Side-chain swaps in a minibinder against a helix-turn-helix protein

The target is a helix-turn-helix domain-containing protein from Bacillota: MRKNFYSVKEFYQILNFQVSKTTIYNQIKSGKIPVTYIGNCTLIPGYWVEDFCKRCKIEPVEDKDNG

The starting binder, our first working design, is: MEELIRLLKRRVKESVSMLENKAKTLDDVHNIMIDLFAIMDNIYERMMRAAGGSPELRRLVERVNEEMDNIAFSAGDEAAARIAQ

The predicted pose of the binder on its target:
């Protein structure tokens, strides 16, 4: 199931904890992970996350059984 | 174990306060978050060592760590959104 946006926490969980939270924030700081700010949320565009997962053959763990 | 949990909660609350009251740029937010998660990771490892092979203590550590992670992520998101306004 595709989402339009993922939170930073959700992205961390999709990576199955294999990339540290500090690394993710360093990548955000350097601009390598795109973020947008909507309301009080830091969000990563869903198309970027889905494309990233597809390039890396990563199966989204958190949404697999959500139906 | 209680001492480590107390330390973790204190460090998270201190960083949340910095995010709310001291962070003025997105760079500030990102640096505070990077430092906080590094500190939390260190404390997590220490708590897991203190838990040893106890399944109950390990579950407690995981629950506390998840609760603190949620607080940290939320505080970082709110600060970044405020600043990016």
């Amino acid at each position: 199931m595709r989402k339009n946006f993922y939170s930073v926490k959700e992205f961390y969980q999709i990576l199955n904890f294999q990339v540290s939270k500090t690394t993710i924030y360093n990548q955000i700081k350097s601009g390598k992970i795109p973020v947008t700010y909507i309301g009080n949320c830091t969000l990563i565009p869903g198309y970027w996350v889905e494309d990233f997962c597809k390039r890396c053959k990563i199966e989204p763990v958190e949404d697999k059984d959500n139906g | 174990m209680e001492e480590l949990i107390r330390l973790l909660k204190r460090r998270v609350k201190e960083s949340v306060s910095m995010l709310e009251n001291k962070a003025k740029t997105l760079d500030d937010v990102h640096n505070i978050m990077i430092d906080l998660f590094a500190i939390m990771d260190n404390i997590y490892e220490r708590m897991m060592r203190a838990a040893g092979g106890s399944p109950e203590l390990r579950r407690l550590v995981e629950r506390v760590n998840e609760e603190m992670d949620n607080i940290a992520f939320s505080a970082g998101d709110e600060a970044a959104a405020r600043i990016a306004q």

All structures and outcomes here are computed predictions, not laboratory measurements.

The first mutant combines L26→Y and F37→L in the binder's second helix, where L26 rests against target Y37, and F37 against target K21 and Y25. The predicted consequence is that binding worsens sharply. No reliable complex emerges, so neither the larger residue at 26 nor the lost ring at 37 can be singled out.

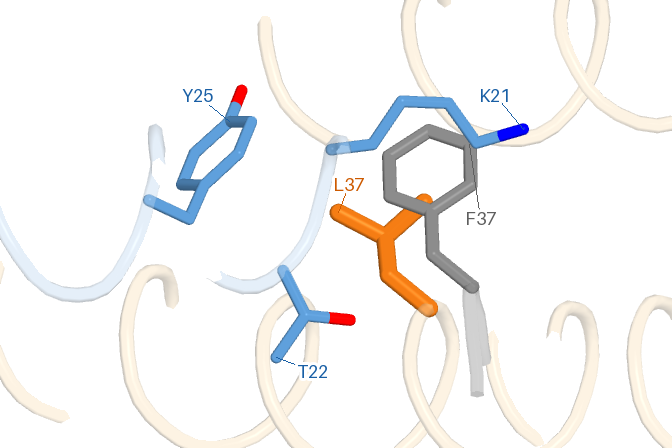
F37→L is shown beside target K21, T22 and Y25, with the old side chain gray, the new one orange and target residues blue. Only one of the repeated predictions is pictured each time, with dashes for its possible hydrogen bonds; a bond that most other predictions lack is treated as absent in the text.

Next come N31→Y and A81→D. Binder N31 hydrogen-bonds to target K29, and A81, in the third helix, touches target N40. Predicted binding under these swaps is impaired. Y31 keeps the bond and lies against K29, D81 bonds to the backbone of N40, and binder H30 gains a hydrogen bond to target Y37. These contacts do not explain the decline.

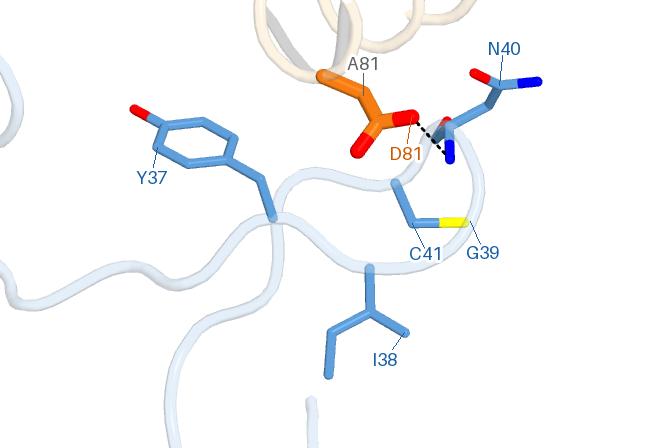
A81→D is shown with target residues Y37 through C41.

N70→H replaces a hydrogen-bond partner of target K9, while F73→L replaces a ring nestled among target V8, K9, K21 and Y25. Should both be adopted, the target is expected to be held more weakly. The binder's placement becomes uncertain. Leucine may cover that patch less fully than a broad ring, though the histidine could also matter.

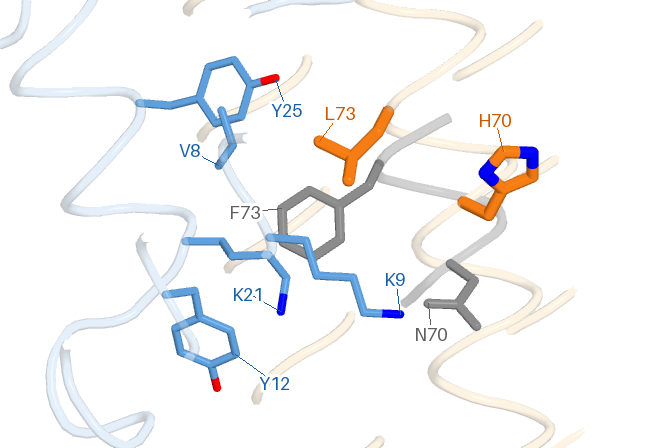
F73→L and N70→H are shown near target V8, K9, K21 and Y25.

Another mutant joins D27→P, F37→L and F73→E. Binder D27 forms a salt bridge with target K29, and both phenylalanines contact target K21 and Y25. For this variant, modelled binding deteriorates greatly, leaving no trustworthy arrangement to inspect. Proline can strain a helix, and removing both rings probably sacrifices much nonpolar packing.

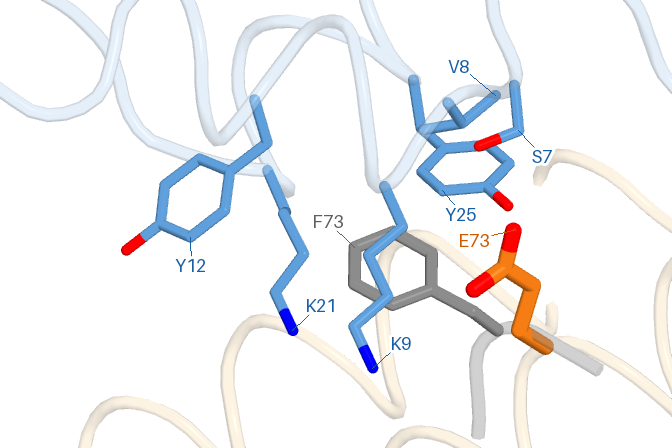
F73→E is shown among target V8, K9, K21 and Y25.

I34→V shortens a side chain lying against target T22, Y25 and N26, and F73→L again removes the ring beside target V8 and Y25. With this pair, the binder is predicted to rank far below the working design. Its position is unresolved, but trimming two neighbors of Y25 plausibly leaves that tyrosine poorly covered.

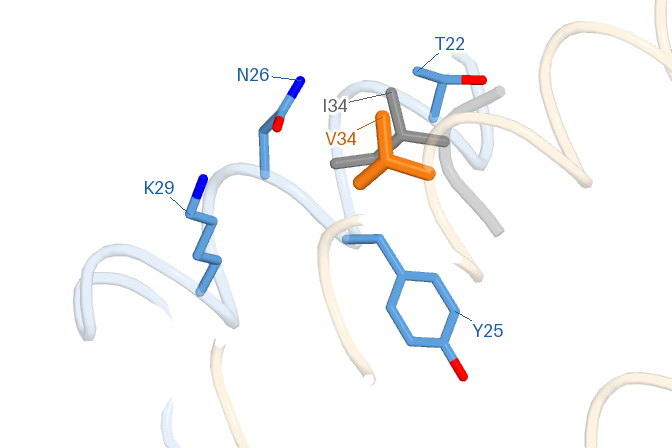
I34→V is shown with target T22, Y25, N26 and K29.

D27→L, D77→M and A80→M change the binder's salt-bridge partner for target K29, its hydrogen-bond partner for target T42 and a small contact with target Y37. The computed result is much worse binding, without a dependable complex. The swaps may forfeit useful polar bonds, or the methionines may crowd the target's strands.

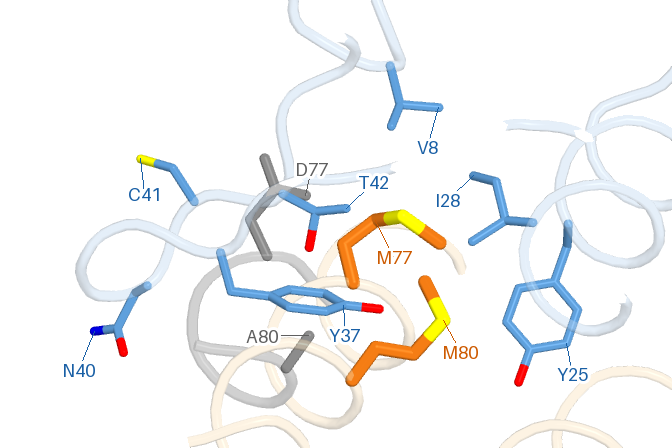
D77→M and A80→M are shown near target Y37, N40, C41 and T42.

L26→E puts a charge where leucine meets target Y37, and comes with F73→L at the patch around target V8 and Y25. Binding under this combination is predicted to be severely impaired. New contacts cannot be assigned, although both swaps reduce nonpolar surface, a possible cause.

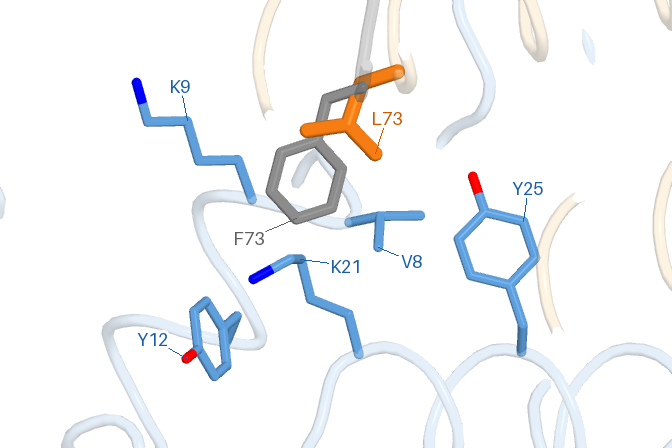
F73→L is shown beside target V8, K9, K21 and Y25.

Now consider D27→E, H30→L and F73→Y. D27 pairs with target K29, H30 touches target I28 and K29, and F73 meets target V8, K9, K21 and Y25. Should these swaps be adopted, the target is predicted to be held more tightly, so this mutant becomes the working design. E27 lies against K29 without the salt bridge, Y73 retains the ring's contacts, and L30 additionally reaches target Y25. Leucine's wider nonpolar contact may help, but its effect is not isolated.

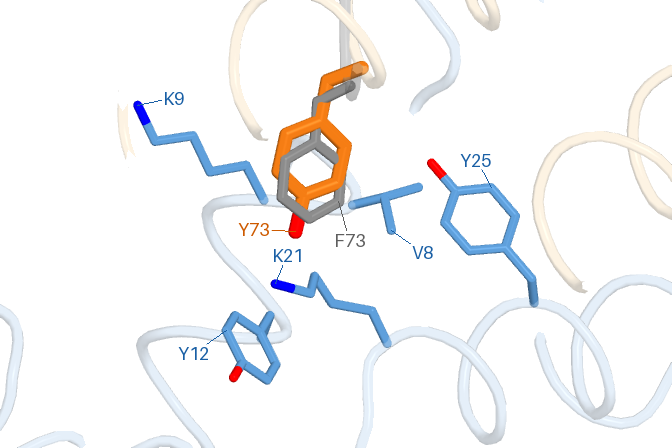
F73→Y is shown among target V8, K9, K21 and Y25.

D77→E lengthens a residue that touches target C41 and hydrogen-bonds to T42, while A80→S adds a hydroxyl against target Y37. For this variant, predicted binding deteriorates steeply, and no credible docking remains. Since both swaps are chemically modest, the fit along the target's strands may leave little latitude in length or polarity.

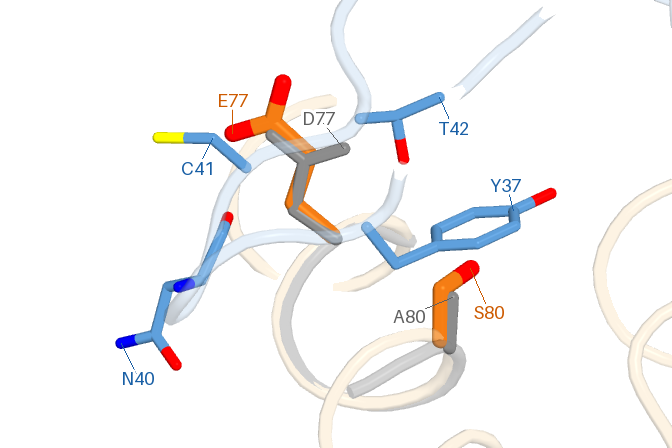
D77→E and A80→S are shown with target Y37, N40, C41 and T42.

L26→N and A80→Q make two neighbors of target Y37 polar, and Y73→V shrinks the residue facing target V8, K9, K21 and Y25. With all three, the binder's computed rank falls far below the working design's. The bound geometry is unclear, but losing nonpolar packing at both sites is a reasonable explanation.

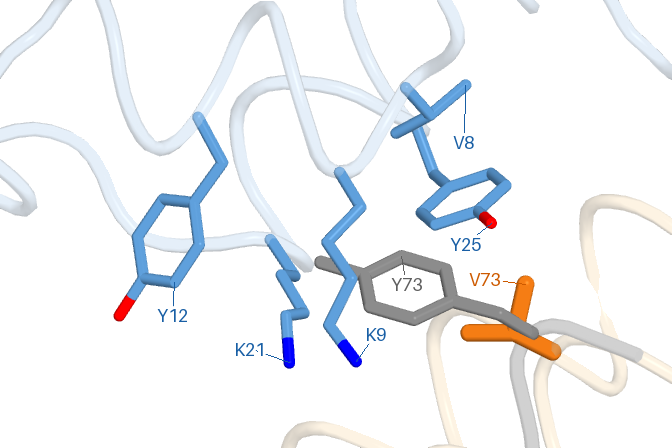
Y73→V is shown near target V8, K9, K21 and Y25.

The next mutant carries N70→D and A84→L. N70 hydrogen-bonds to target K9, and A84 touches target Y37. The predicted consequence is that binding improves, and both swaps enter the working design. D70 now forms a salt bridge with K9, while L84 keeps the contact with Y37. Charge pairing, a larger nonpolar surface against the ring, or both could account for the gain.

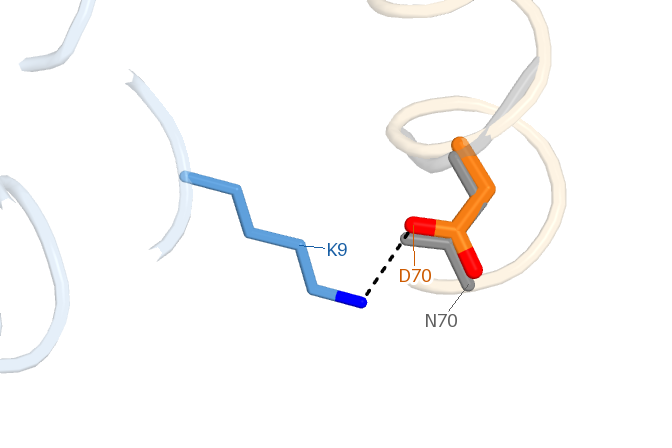
N70→D is shown beside target K9.

N65→E and E66→V alter third-helix residues that only graze target K21 and K9, respectively. Modelled binding under these swaps is improved, and both are carried forward. E65 makes a salt bridge with K21, whereas V66 has no lasting contact with the target. The new charge pair is a plausible reason, though neither swap is tested alone.

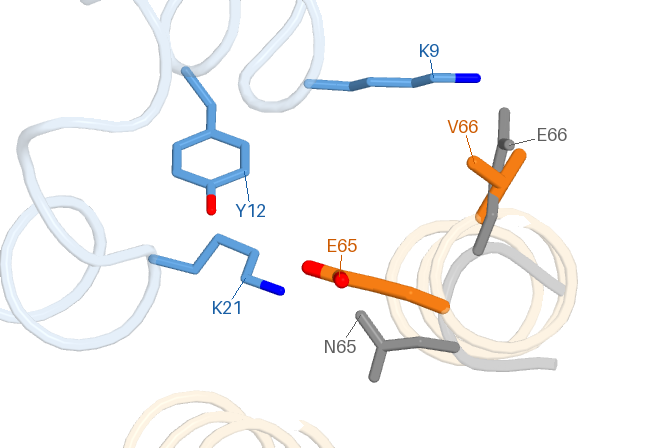
N65→E and E66→V are shown with target K9, Y12 and K21.

Y73→L replaces the ring now touching target V8, K9 and Y25, and G76→M adds a side chain where glycine makes no consistent contact. Should the pair be adopted, the target is expected to be held far more weakly. The complex cannot be placed reliably, as with every nonaromatic residue tried at 73, although methionine's bulk may contribute.

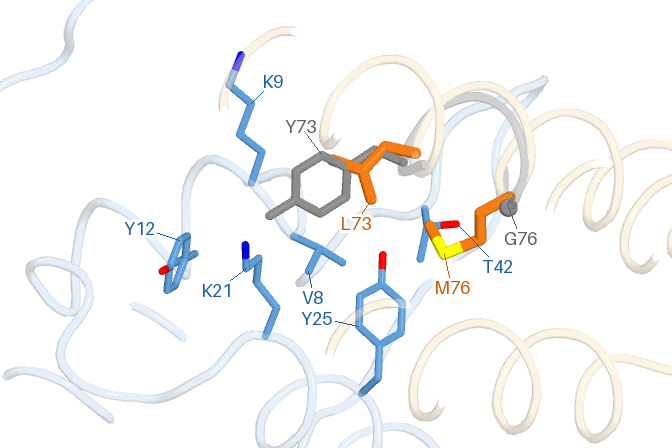
Y73→L and G76→M are laid onto the earlier design's pose, near target V8, K9, Y25 and T42.

L30→Y changes the leucine against target Y25, I28 and K29, while Y73→F removes the hydroxyl from the ring beside target V8, K9 and Y25. For this variant, computed binding deteriorates. Y30 gains a hydrogen bond to target Y37 but loses touch with Y25, and F73 keeps its neighbors while adding target K21. Leucine's packing may be worth more than the new bond, though the missing hydroxyl could also count.

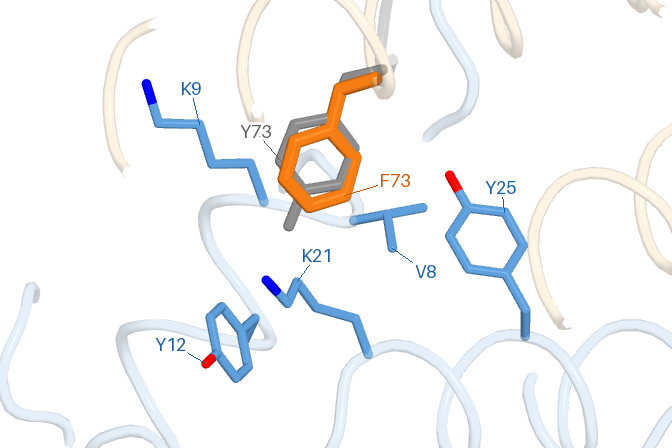
Y73→F is shown among target V8, K9, K21 and Y25.

F37→A removes the binder ring lying on target K21 and Y25, and D41→E lengthens an acid salt-bridged to that lysine. With these swaps, the binder is predicted to rank far below the working design. A37 touches target K21 and T22 but not Y25, and E41 trades the salt bridge for hydrogen bonds to T22 and the K21 backbone. Binder L30 also loses Y25, I34 its backbone bond with T22, and E65 its bridge to K21, suggesting a wider shift in the interface.

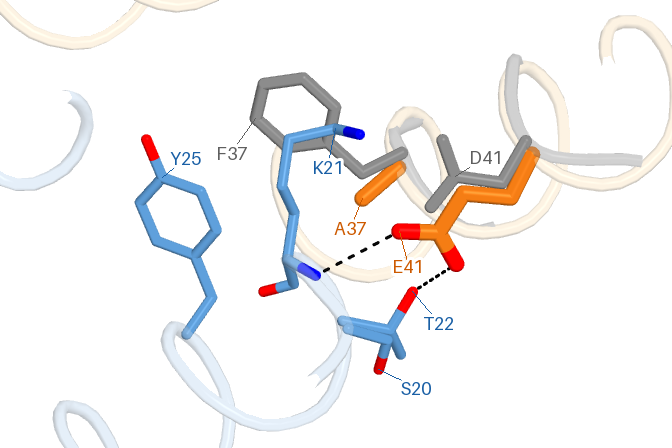
F37→A and D41→E are shown with target S20, K21, T22 and Y25.

I34→F enlarges a residue that contacts target Y25, N26 and K29 and shares a backbone hydrogen bond with T22, while E65→D shortens an acid paired with target K21. The modelled consequence is that binding worsens greatly. F34 touches only T22 and N26, and D65 makes no stable contact. Binder E27 loses K29, A38 its backbone bond with T22, and D41 its bridge to K21. The ring may wedge the surfaces apart, and aspartate may fall short of the lysine.

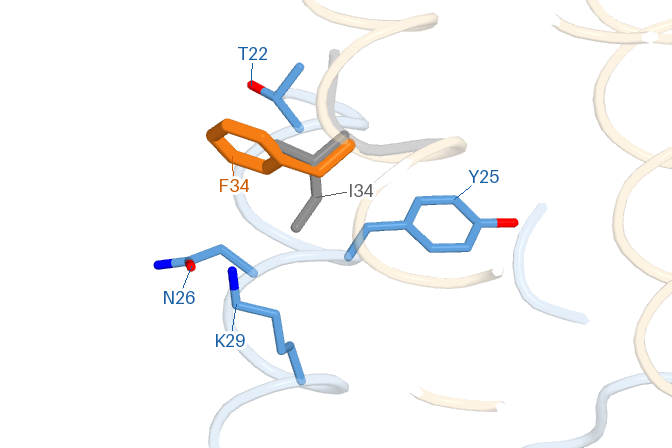
I34→F is shown beside target T22, Y25, N26 and K29.

The best design overall carries D27→E, H30→L, N65→E, E66→V, N70→D, F73→Y and A84→L. It is predicted to bind far better than the start, with a confidently modelled interface.

Its sequence is: MEELIRLLKRRVKESVSMLENKAKTLEDVLNIMIDLFAIMDNIYERMMRAAGGSPELRRLVERVEVEMDDIAYSAGDEAAARILQ

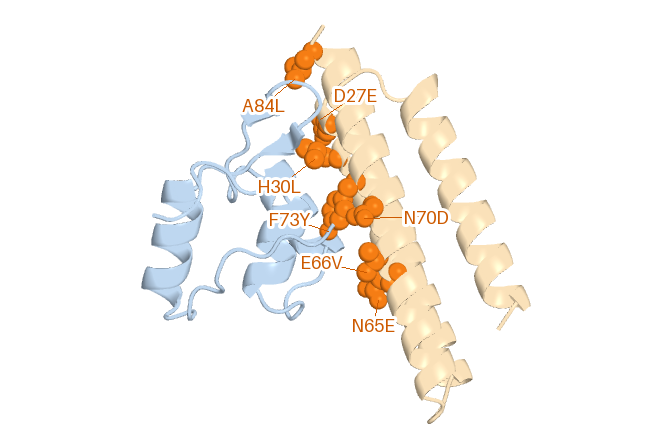
The whole final complex shows the target in pale blue and the binder in pale orange, with side chains that differ from the start as orange spheres.

Against this target, the predictions favor a nonpolar center around target Y25, formed by binder L30, M33, I34, F37 and an aromatic residue at 73. They also favor acids that reach the target's lysines: binder D41, E65 and D69 for K21, and D70 for K9. Along the target's strands, the preferred arrangement sets nonpolar binder L26, A80 and L84 against target Y37, with the short binder D77 hydrogen-bonding to target T42.

The predictions discourage removing the binder's rings at 37 or 73, resizing I34, replacing D77, or making positions 26 and 80 polar. Because every mutant combines swaps, these preferences are inferred from patterns and are not established for any single position.